# Designing a nanobody against carbon monoxide dehydrogenase

## The target and its site

The target was a bacterial carbon monoxide dehydrogenase, possibly a single domain of it, and the binder was a nanobody of 113 residues.

Target sequence: MISLGLNLIVHKSIGIVWDFLNNIEAVASCVPTMAKYQLIDDDTLRCDLRLKLGLIPLESKAEVKITRREENRCLKIEGRTEAGDSLKRFGKLKRDTITHLKIAIGFQQVGPKETLIDFQLRAQAEGQLKRVYDSIIRGQREKMERQFIANLELRLGVKTFVQARKQDSDRPVCM

Starting nanobody: DVQLVESGGGLVQPGGSLRLSCAASESTLSNIMMAWYRQGPGEQRELVAVIFSNGNTYYADSVKGRFTISRDNAKNMVYLLMSNLRPEDTAVYYCNRNMREPWGQGTQVTVSS

Predicted complex (target, then binder):
Amino acid sequence: MISLGLNLIVHKSIGIVWDFLNNIEAVASCVPTMAKYQLIDDDTLRCDLRLKLGLIPLESKAEVKITRREENRCLKIEGRTEAGDSLKRFGKLKRDTITHLKIAIGFQQVGPKETLIDFQLRAQAEGQLKRVYDSIIRGQREKMERQFIANLELRLGVKTFVQARKQDSDRPVCM
Amino acid sequence: DVQLVESGGGLVQPGGSLRLSCAASESTLSNIMMAWYRQGPGEQRELVAVIFSNGNTYYADSVKGRFTISRDNAKNMVYLLMSNLRPEDTAVYYCNRNMREPWGQGTQVTVSS
């Protein structure tokens, strides 16, 4: 099991933040590895994810769906990814090429015009697939988080602030 | 890579209207999320409007009720209809579908009495 967390303070009211982020395309538009996507229905998206390590593209395919929506409080997304050929070769993967994802985005008013956004990702991966993902996370997490934050700031038109400390195992806002 | 080309800007009086256009050279703009951004003198680029692939829209508070984003799938175009323009709308306007894509040249809108 892989668990990642990110907390941001945004200088926007919770309604404005919610109105943008309660859309699977809006969330996808902020993902730095998003190469292309197709909206299957209002809540379901298929996509190709790509991460370049030098000249070698590591690719995967995913399908994700919003499974719960609680206005101004919680957005839950579930899905699966499958490693592409380049990622299989890079990780010497033989049988465990599929990962199940659960993503939770929590929203909380924390000041007059300040919103806490709590991003949580949990990925079920085993054996060699988990070791590959752990290695990629160690090398790329900080860069990908900065890119994700920059994308979100552009979409919301504000600066954000990473909360001083967030443990990956901390209790999420959206349960 | 997709090249996005903005057009339709110009000089307009306060209260006037303009329609901006966004075209792509090598890719369809249908059934994907598209957005308009603007950058005023000495300011950071800011979101103006979004059209999602399902046709739903989202607007920045500063333009809500005055601007309309739309799409013409047959012509492969995305538009921004700007009405009741104000001096503070003066900016270079850009369209973009993916924040990883390079920004185009944009189209200048100047609202001046």

Numbering runs sequentially along each chain, with no antibody scheme. The target's site included helical residues (Ile16, Asp19, Phe20, Glu25, Ala26, Ser29, Leu154, Arg155), strand residues (Tyr37, Leu39) and loop residues (Asn23, Pro32, Asp42). The nanobody met it with its three variable loops, CDR1 to CDR3, and part of its framework.

All structures and binding outcomes here were computed, and none was measured in a laboratory. Each mutant changed one nanobody residue and was compared with the best design so far, which remained the base unless replaced.

## Met33Ile

Met33Ile, in CDR1, was expected to hurt binding. The methionine had packed against the target's Glu25 and Ser29, while its backbone hydrogen-bonded to the target's Glu25 and Tyr37. The mutant could not be placed reliably. Isoleucine branches next to the backbone and may fit poorly where a slender, flexible chain lay.

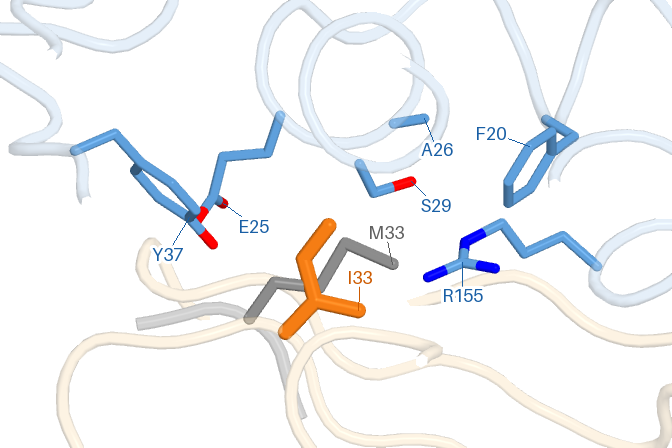
Met33Ile near the target's Glu25, Ser29 and Tyr37, with the old side chain gray, the new one orange and target residues blue. Here and below, any dashes link polar atoms that lie close in one sampled model; the text follows the consensus of the predictions, so the two can differ.

## Phe52Ile

In CDR2, Phe52Ile was also expected to hurt. The phenylalanine ring had rested on the target's Asn23, Glu25 and Ala26, and no dependable binding geometry emerged without it. Isoleucine is hydrophobic too, but probably cannot replace that broad, flat face.

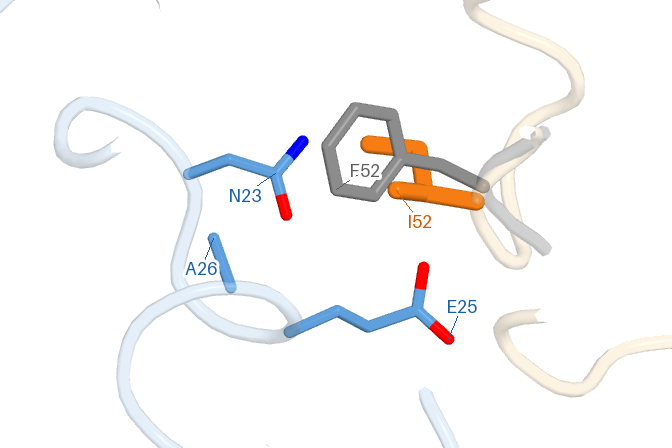
Phe52Ile, laid onto the earlier pose, beside the target's Asn23, Glu25 and Ala26.

## Arg100Gln

The prediction for Arg100Gln, in CDR3, was that it would hurt. Arginine had lain against the target's Pro32 and hydrogen-bonded to its backbone. The mutant's placement was uncertain. Glutamine can also donate hydrogen bonds, so the cause was unclear.

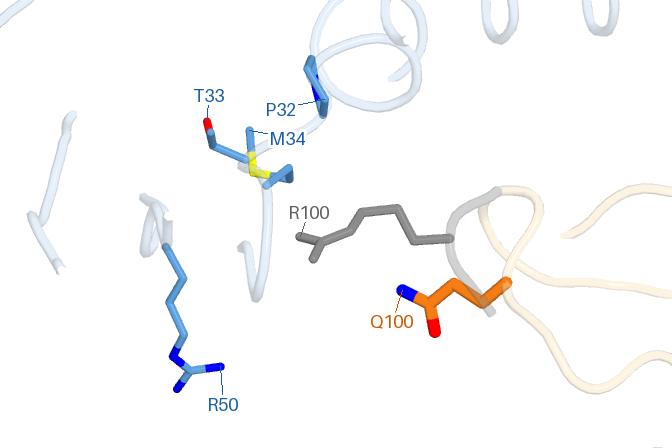
Arg100Gln near the target's Pro32, Thr33 and Met34.

## Arg100Tyr

Arg100Tyr was expected to make little difference and was not kept. Tyrosine still packed on the target's Pro32, but hydrogen-bonded to Asn151 instead. The nanobody's Phe52 gained contact with the target's Phe20, while its Met99 lost the target's Ser29. These exchanges may have roughly cancelled.

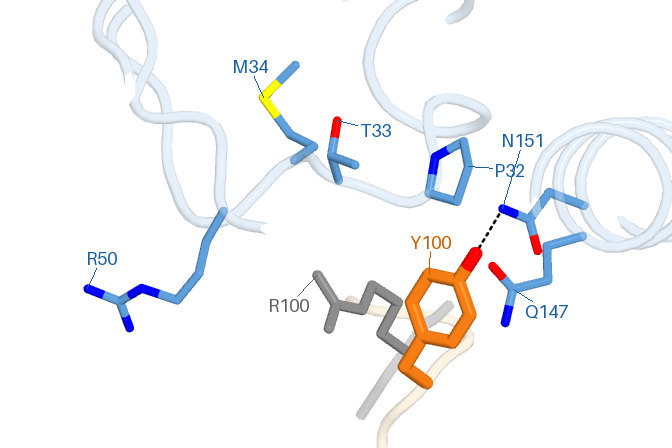
Arg100Tyr with the target's Pro32, Gln147 and Asn151.

## Met33His

Histidine in place of Met33 was expected to hurt. Where methionine had fitted against the target's Glu25 and Ser29, the mutant gave no trustworthy arrangement. A rigid, polar ring may be less able to follow that surface.

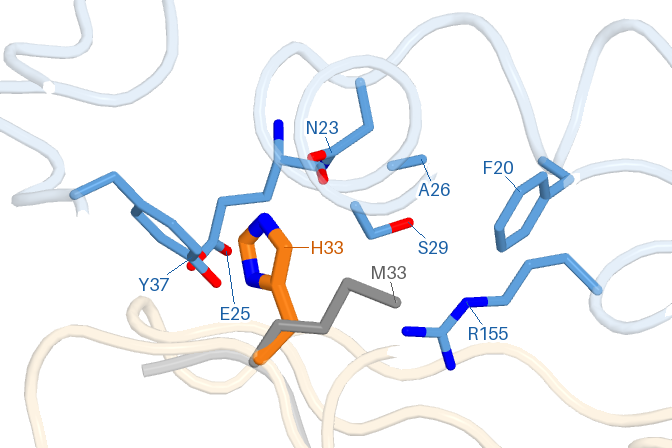
Met33His, laid onto the earlier pose, near the target's Glu25, Ser29 and Tyr37.

## Tyr58Trp

Tyr58Trp, in CDR2, was expected to help, and this mutant became the best design so far. Tryptophan preserved tyrosine's packing on the target's Asp19 and Phe20 and added a hydrogen bond to the backbone of Ile16. Its indole ring offers both a wide surface and an NH donor, which plausibly suits this helix. Elsewhere, new hydrogen bonds joined the nanobody's Asn56 to the target's Asn23, and the nanobody's Asn98 to the target's Tyr37.

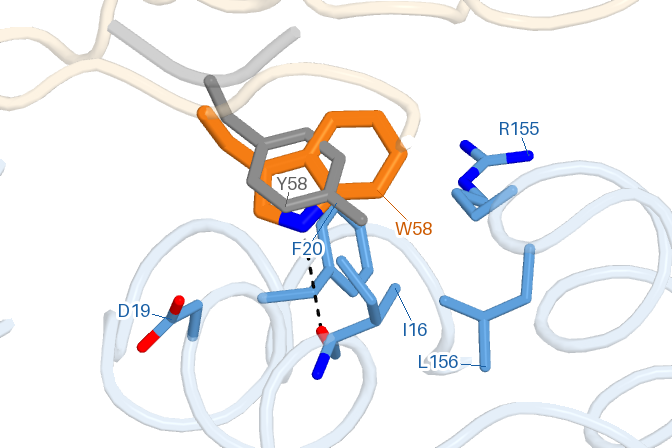
Tyr58Trp beside the target's Ile16, Asp19 and Phe20.

## Ser53Leu

Ser53Leu, in CDR2, was expected to hurt badly. Serine had hydrogen-bonded to the target's Glu25 through both backbone and side chain, and had touched Leu39. No reliable complex was obtained with leucine, which lacks a hydroxyl and would bring nonpolar bulk up to a charged carboxylate.

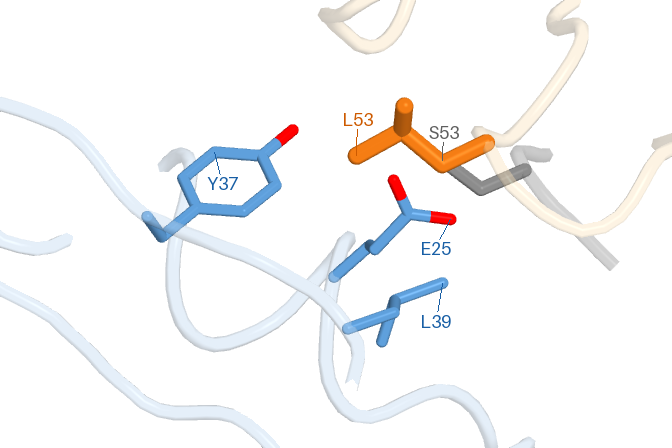
Ser53Leu with the target's Glu25, Tyr37 and Leu39.

## Phe52Tyr

Adding a hydroxyl through Phe52Tyr was expected to hurt. Tyrosine hydrogen-bonded to the backbone of the target's Phe20 and still touched Asn23 and Ala26, but no longer Glu25. The nanobody also lost the hydrogen bonds from its Asn56 and Trp58, and a salt bridge from its Lys64 to the target's Asp19. Accommodating the hydroxyl may have disturbed these neighbors.

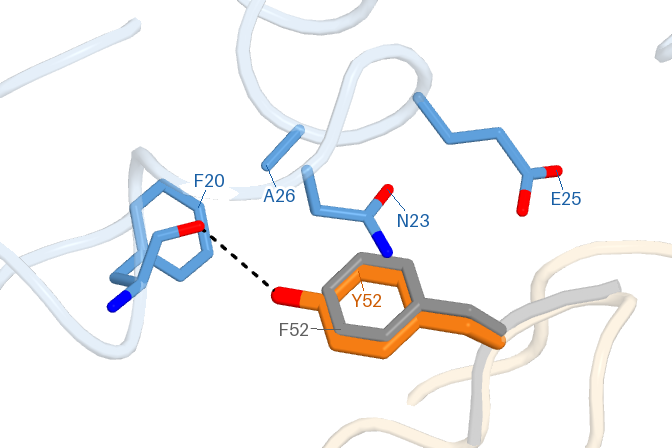
Phe52Tyr among the target's Phe20, Asn23, Glu25 and Ala26.

## Met33His with Trp58

On the design carrying Trp58, Met33His was expected to hurt severely. Methionine here packed only on the target's Glu25, yet replacing it again left the complex poorly defined. That lone contact hardly explained the size of the loss, though the ring may simply have lacked room.

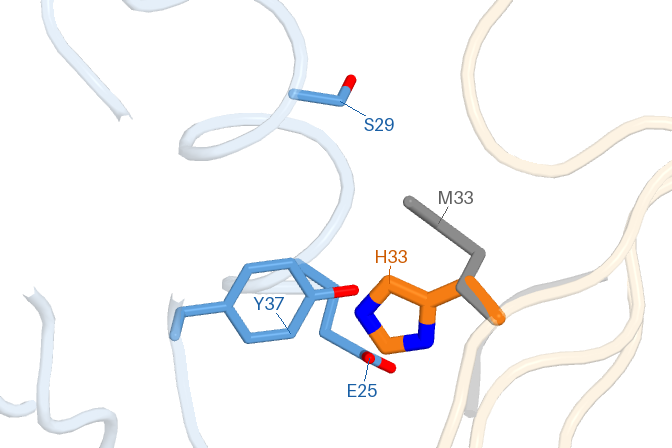
Met33His, laid onto the earlier pose, beside the target's Glu25, Ser29 and Tyr37.

## Phe52Val

Phe52Val was expected to hurt a great deal. The ring that had covered the target's Asn23, Glu25 and Ala26 was gone, and the nanobody found no convincing position. Like isoleucine, valine was probably too small and too branched to span this patch.

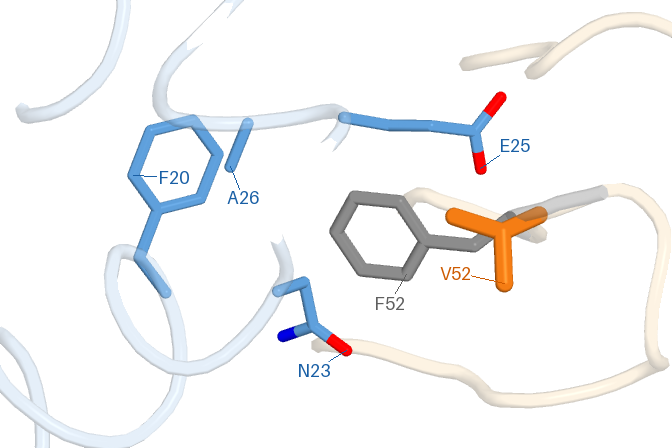
Phe52Val, laid onto the earlier pose, near the target's Phe20, Asn23, Glu25 and Ala26.

## Asn54Tyr

Another CDR2 change, Asn54Tyr, was expected to hurt heavily. Asparagine had packed on the target's Leu39 and Asp42 and hydrogen-bonded to the latter. The mutant's geometry was unreliable. Tyrosine holds its donor much farther from the backbone and may have overshot the aspartate or crowded it.

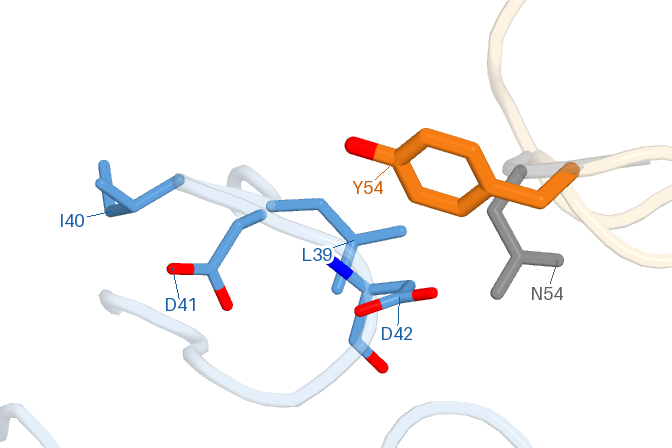
Asn54Tyr beside the target's Leu39, Ile40, Asp41 and Asp42.

## Asn98Gly

Asn98Gly, in CDR3, was expected to help greatly and gave a new best design so far, which retained Trp58. Asparagine had packed on and hydrogen-bonded to the target's Tyr37, whereas glycine made a backbone hydrogen bond to the target's Arg155. The nanobody's Met33 recovered its packing on the target's Ser29 and its backbone bond to the target's Tyr37. The nanobody's Met99 gave up the target's Arg155 and gained Met34. Removing a side chain may have freed space and backbone flexibility, letting both loops settle better.

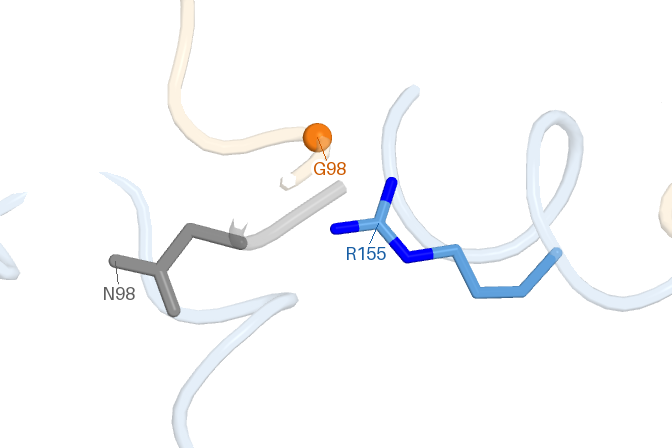
Asn98Gly near the target's Arg155, with the old nanobody laid onto the new pose.

## Tyr59Thr

Tyr59Thr, in CDR2, was expected to hurt sharply. Tyrosine had only grazed the target's Ile16, so its contacts did not explain why the mutant could not be placed with confidence. It may have supported the nanobody's own structure beside Trp58.

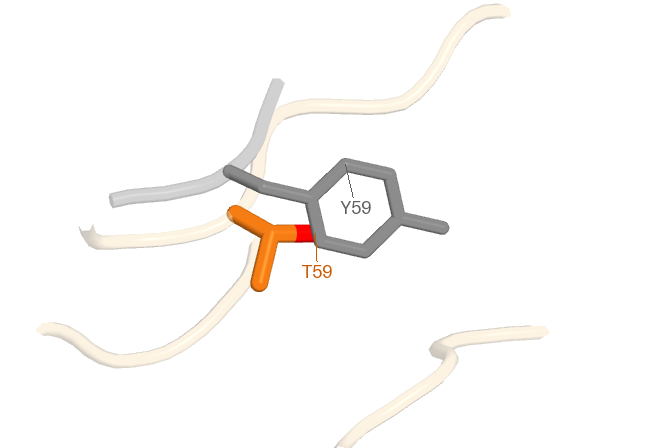
Tyr59Thr, with no target residue close enough to be drawn.

## Ser53Asn

Replacing Ser53 with asparagine was expected to hurt substantially. Serine's backbone and side chain had both bonded to the target's Glu25, and the mutant yielded no secure arrangement. Since polar asparagine fared as poorly as leucine, the position seemed to need small size as well as a donor.

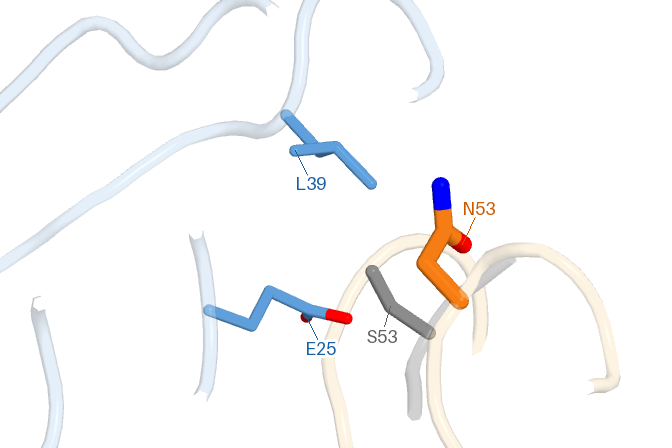
Ser53Asn with the target's Glu25 and Leu39.

## Ile32Tyr

In CDR1, Ile32Tyr was expected to help, and it joined Trp58 and Gly98 in the best design so far. Isoleucine had packed on the target's Tyr37, and tyrosine reached both that residue and Lys36. An aromatic ring can lie along a lysine's hydrocarbon stem, so wider coverage of this strand was a plausible reason.

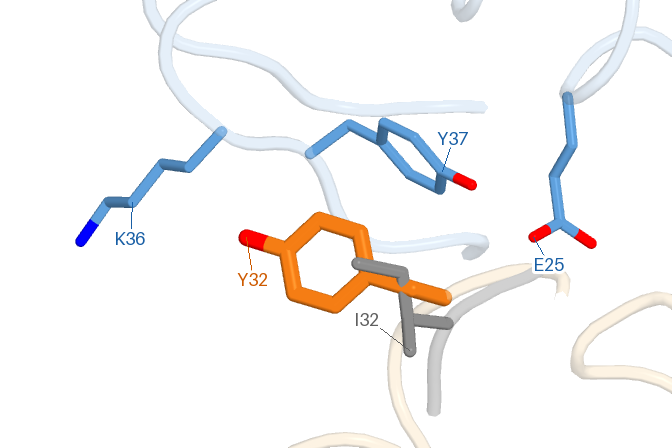
Ile32Tyr near the target's Glu25, Lys36 and Tyr37.

## Phe52Tyr with Tyr32, Trp58 and Gly98

In this setting, Phe52Tyr was expected to hurt markedly. Tyrosine hydrogen-bonded to the target's Asn23 and Phe20 backbone, but lost phenylalanine's packing on Phe20 and Ala26. The nanobody's framework Tyr37 gained a bond to the target's Arg155, and its Met99 reached the target's Ala35. However, its Met33 left the target's Ser29, and the bonds from its Asn56 and Trp58 vanished again. The new hydrogen bonds apparently could not repay the disturbed fit.

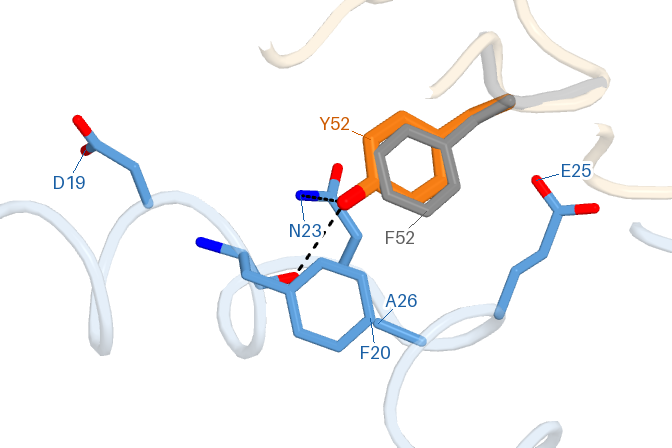
Phe52Tyr among the target's Asp19, Phe20, Asn23, Glu25 and Ala26.

## Arg100Gln with Tyr32, Trp58 and Gly98

This time Arg100Gln was expected to leave binding about the same, and arginine was retained. Glutamine made the same hydrogen bond to the backbone of the target's Pro32. The contrast with the earlier Arg100Gln mutant suggested that a change's effect can depend on the rest of the interface.

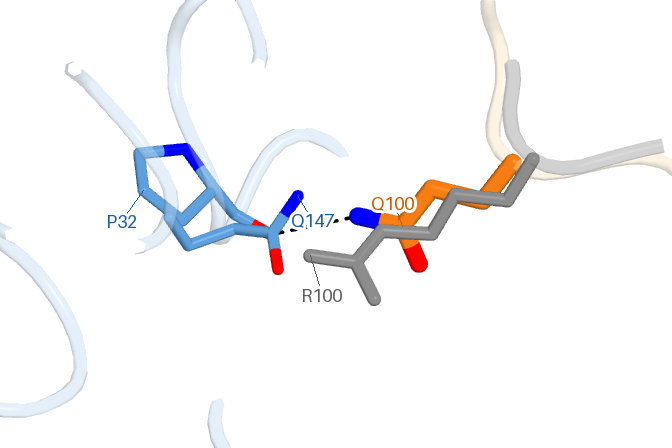
Arg100Gln with the target's Pro32 and Gln147.

## The final design

The best design overall carried Ile32Tyr, Tyr58Trp and Asn98Gly. Its interface was modelled with confidence, and it was predicted to bind far better than the starting nanobody.

Final nanobody: DVQLVESGGGLVQPGGSLRLSCAASESTLSNYMMAWYRQGPGEQRELVAVIFSNGNTWYADSVKGRFTISRDNAKNMVYLLMSNLRPEDTAVYYCNRGMREPWGQGTQVTVSS

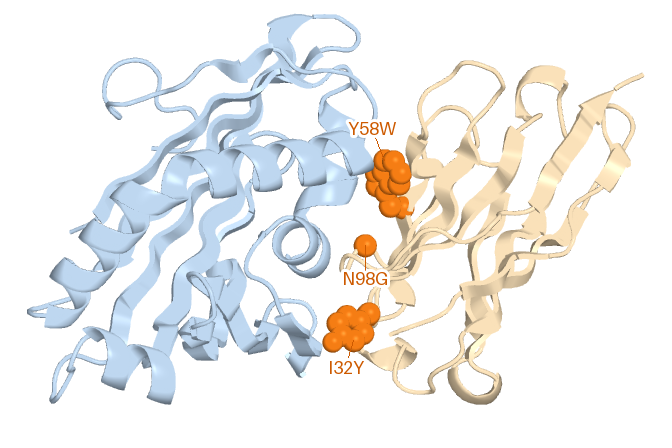
The whole final complex, with the target pale blue, the nanobody pale orange and the changed side chains as orange spheres.

## What this target wants from a binder

The predictions favored close complementarity around the target's Glu25: flexible methionine at nanobody position 33, an unsubstituted phenyl ring at 52 and a small hydroxyl at 53. Next to these, they favored a short donor, Asn54, facing the target's Asp42.

Larger aromatics were favored on either side, with Trp58 against the target's Ile16, Asp19 and Phe20, and Tyr32 over the target's Lys36 and Tyr37. In CDR3, glycine was preferred at 98, where its backbone bonded to the target's Arg155. Position 100 tolerated tyrosine or glutamine in particular backgrounds, but neither improved on arginine.

The predictions argued against branched or ring side chains at 33, aliphatic residues or an added hydroxyl at 52, and extra bulk at 53 or 54. They also favored keeping Tyr59, despite its slight contact with the target.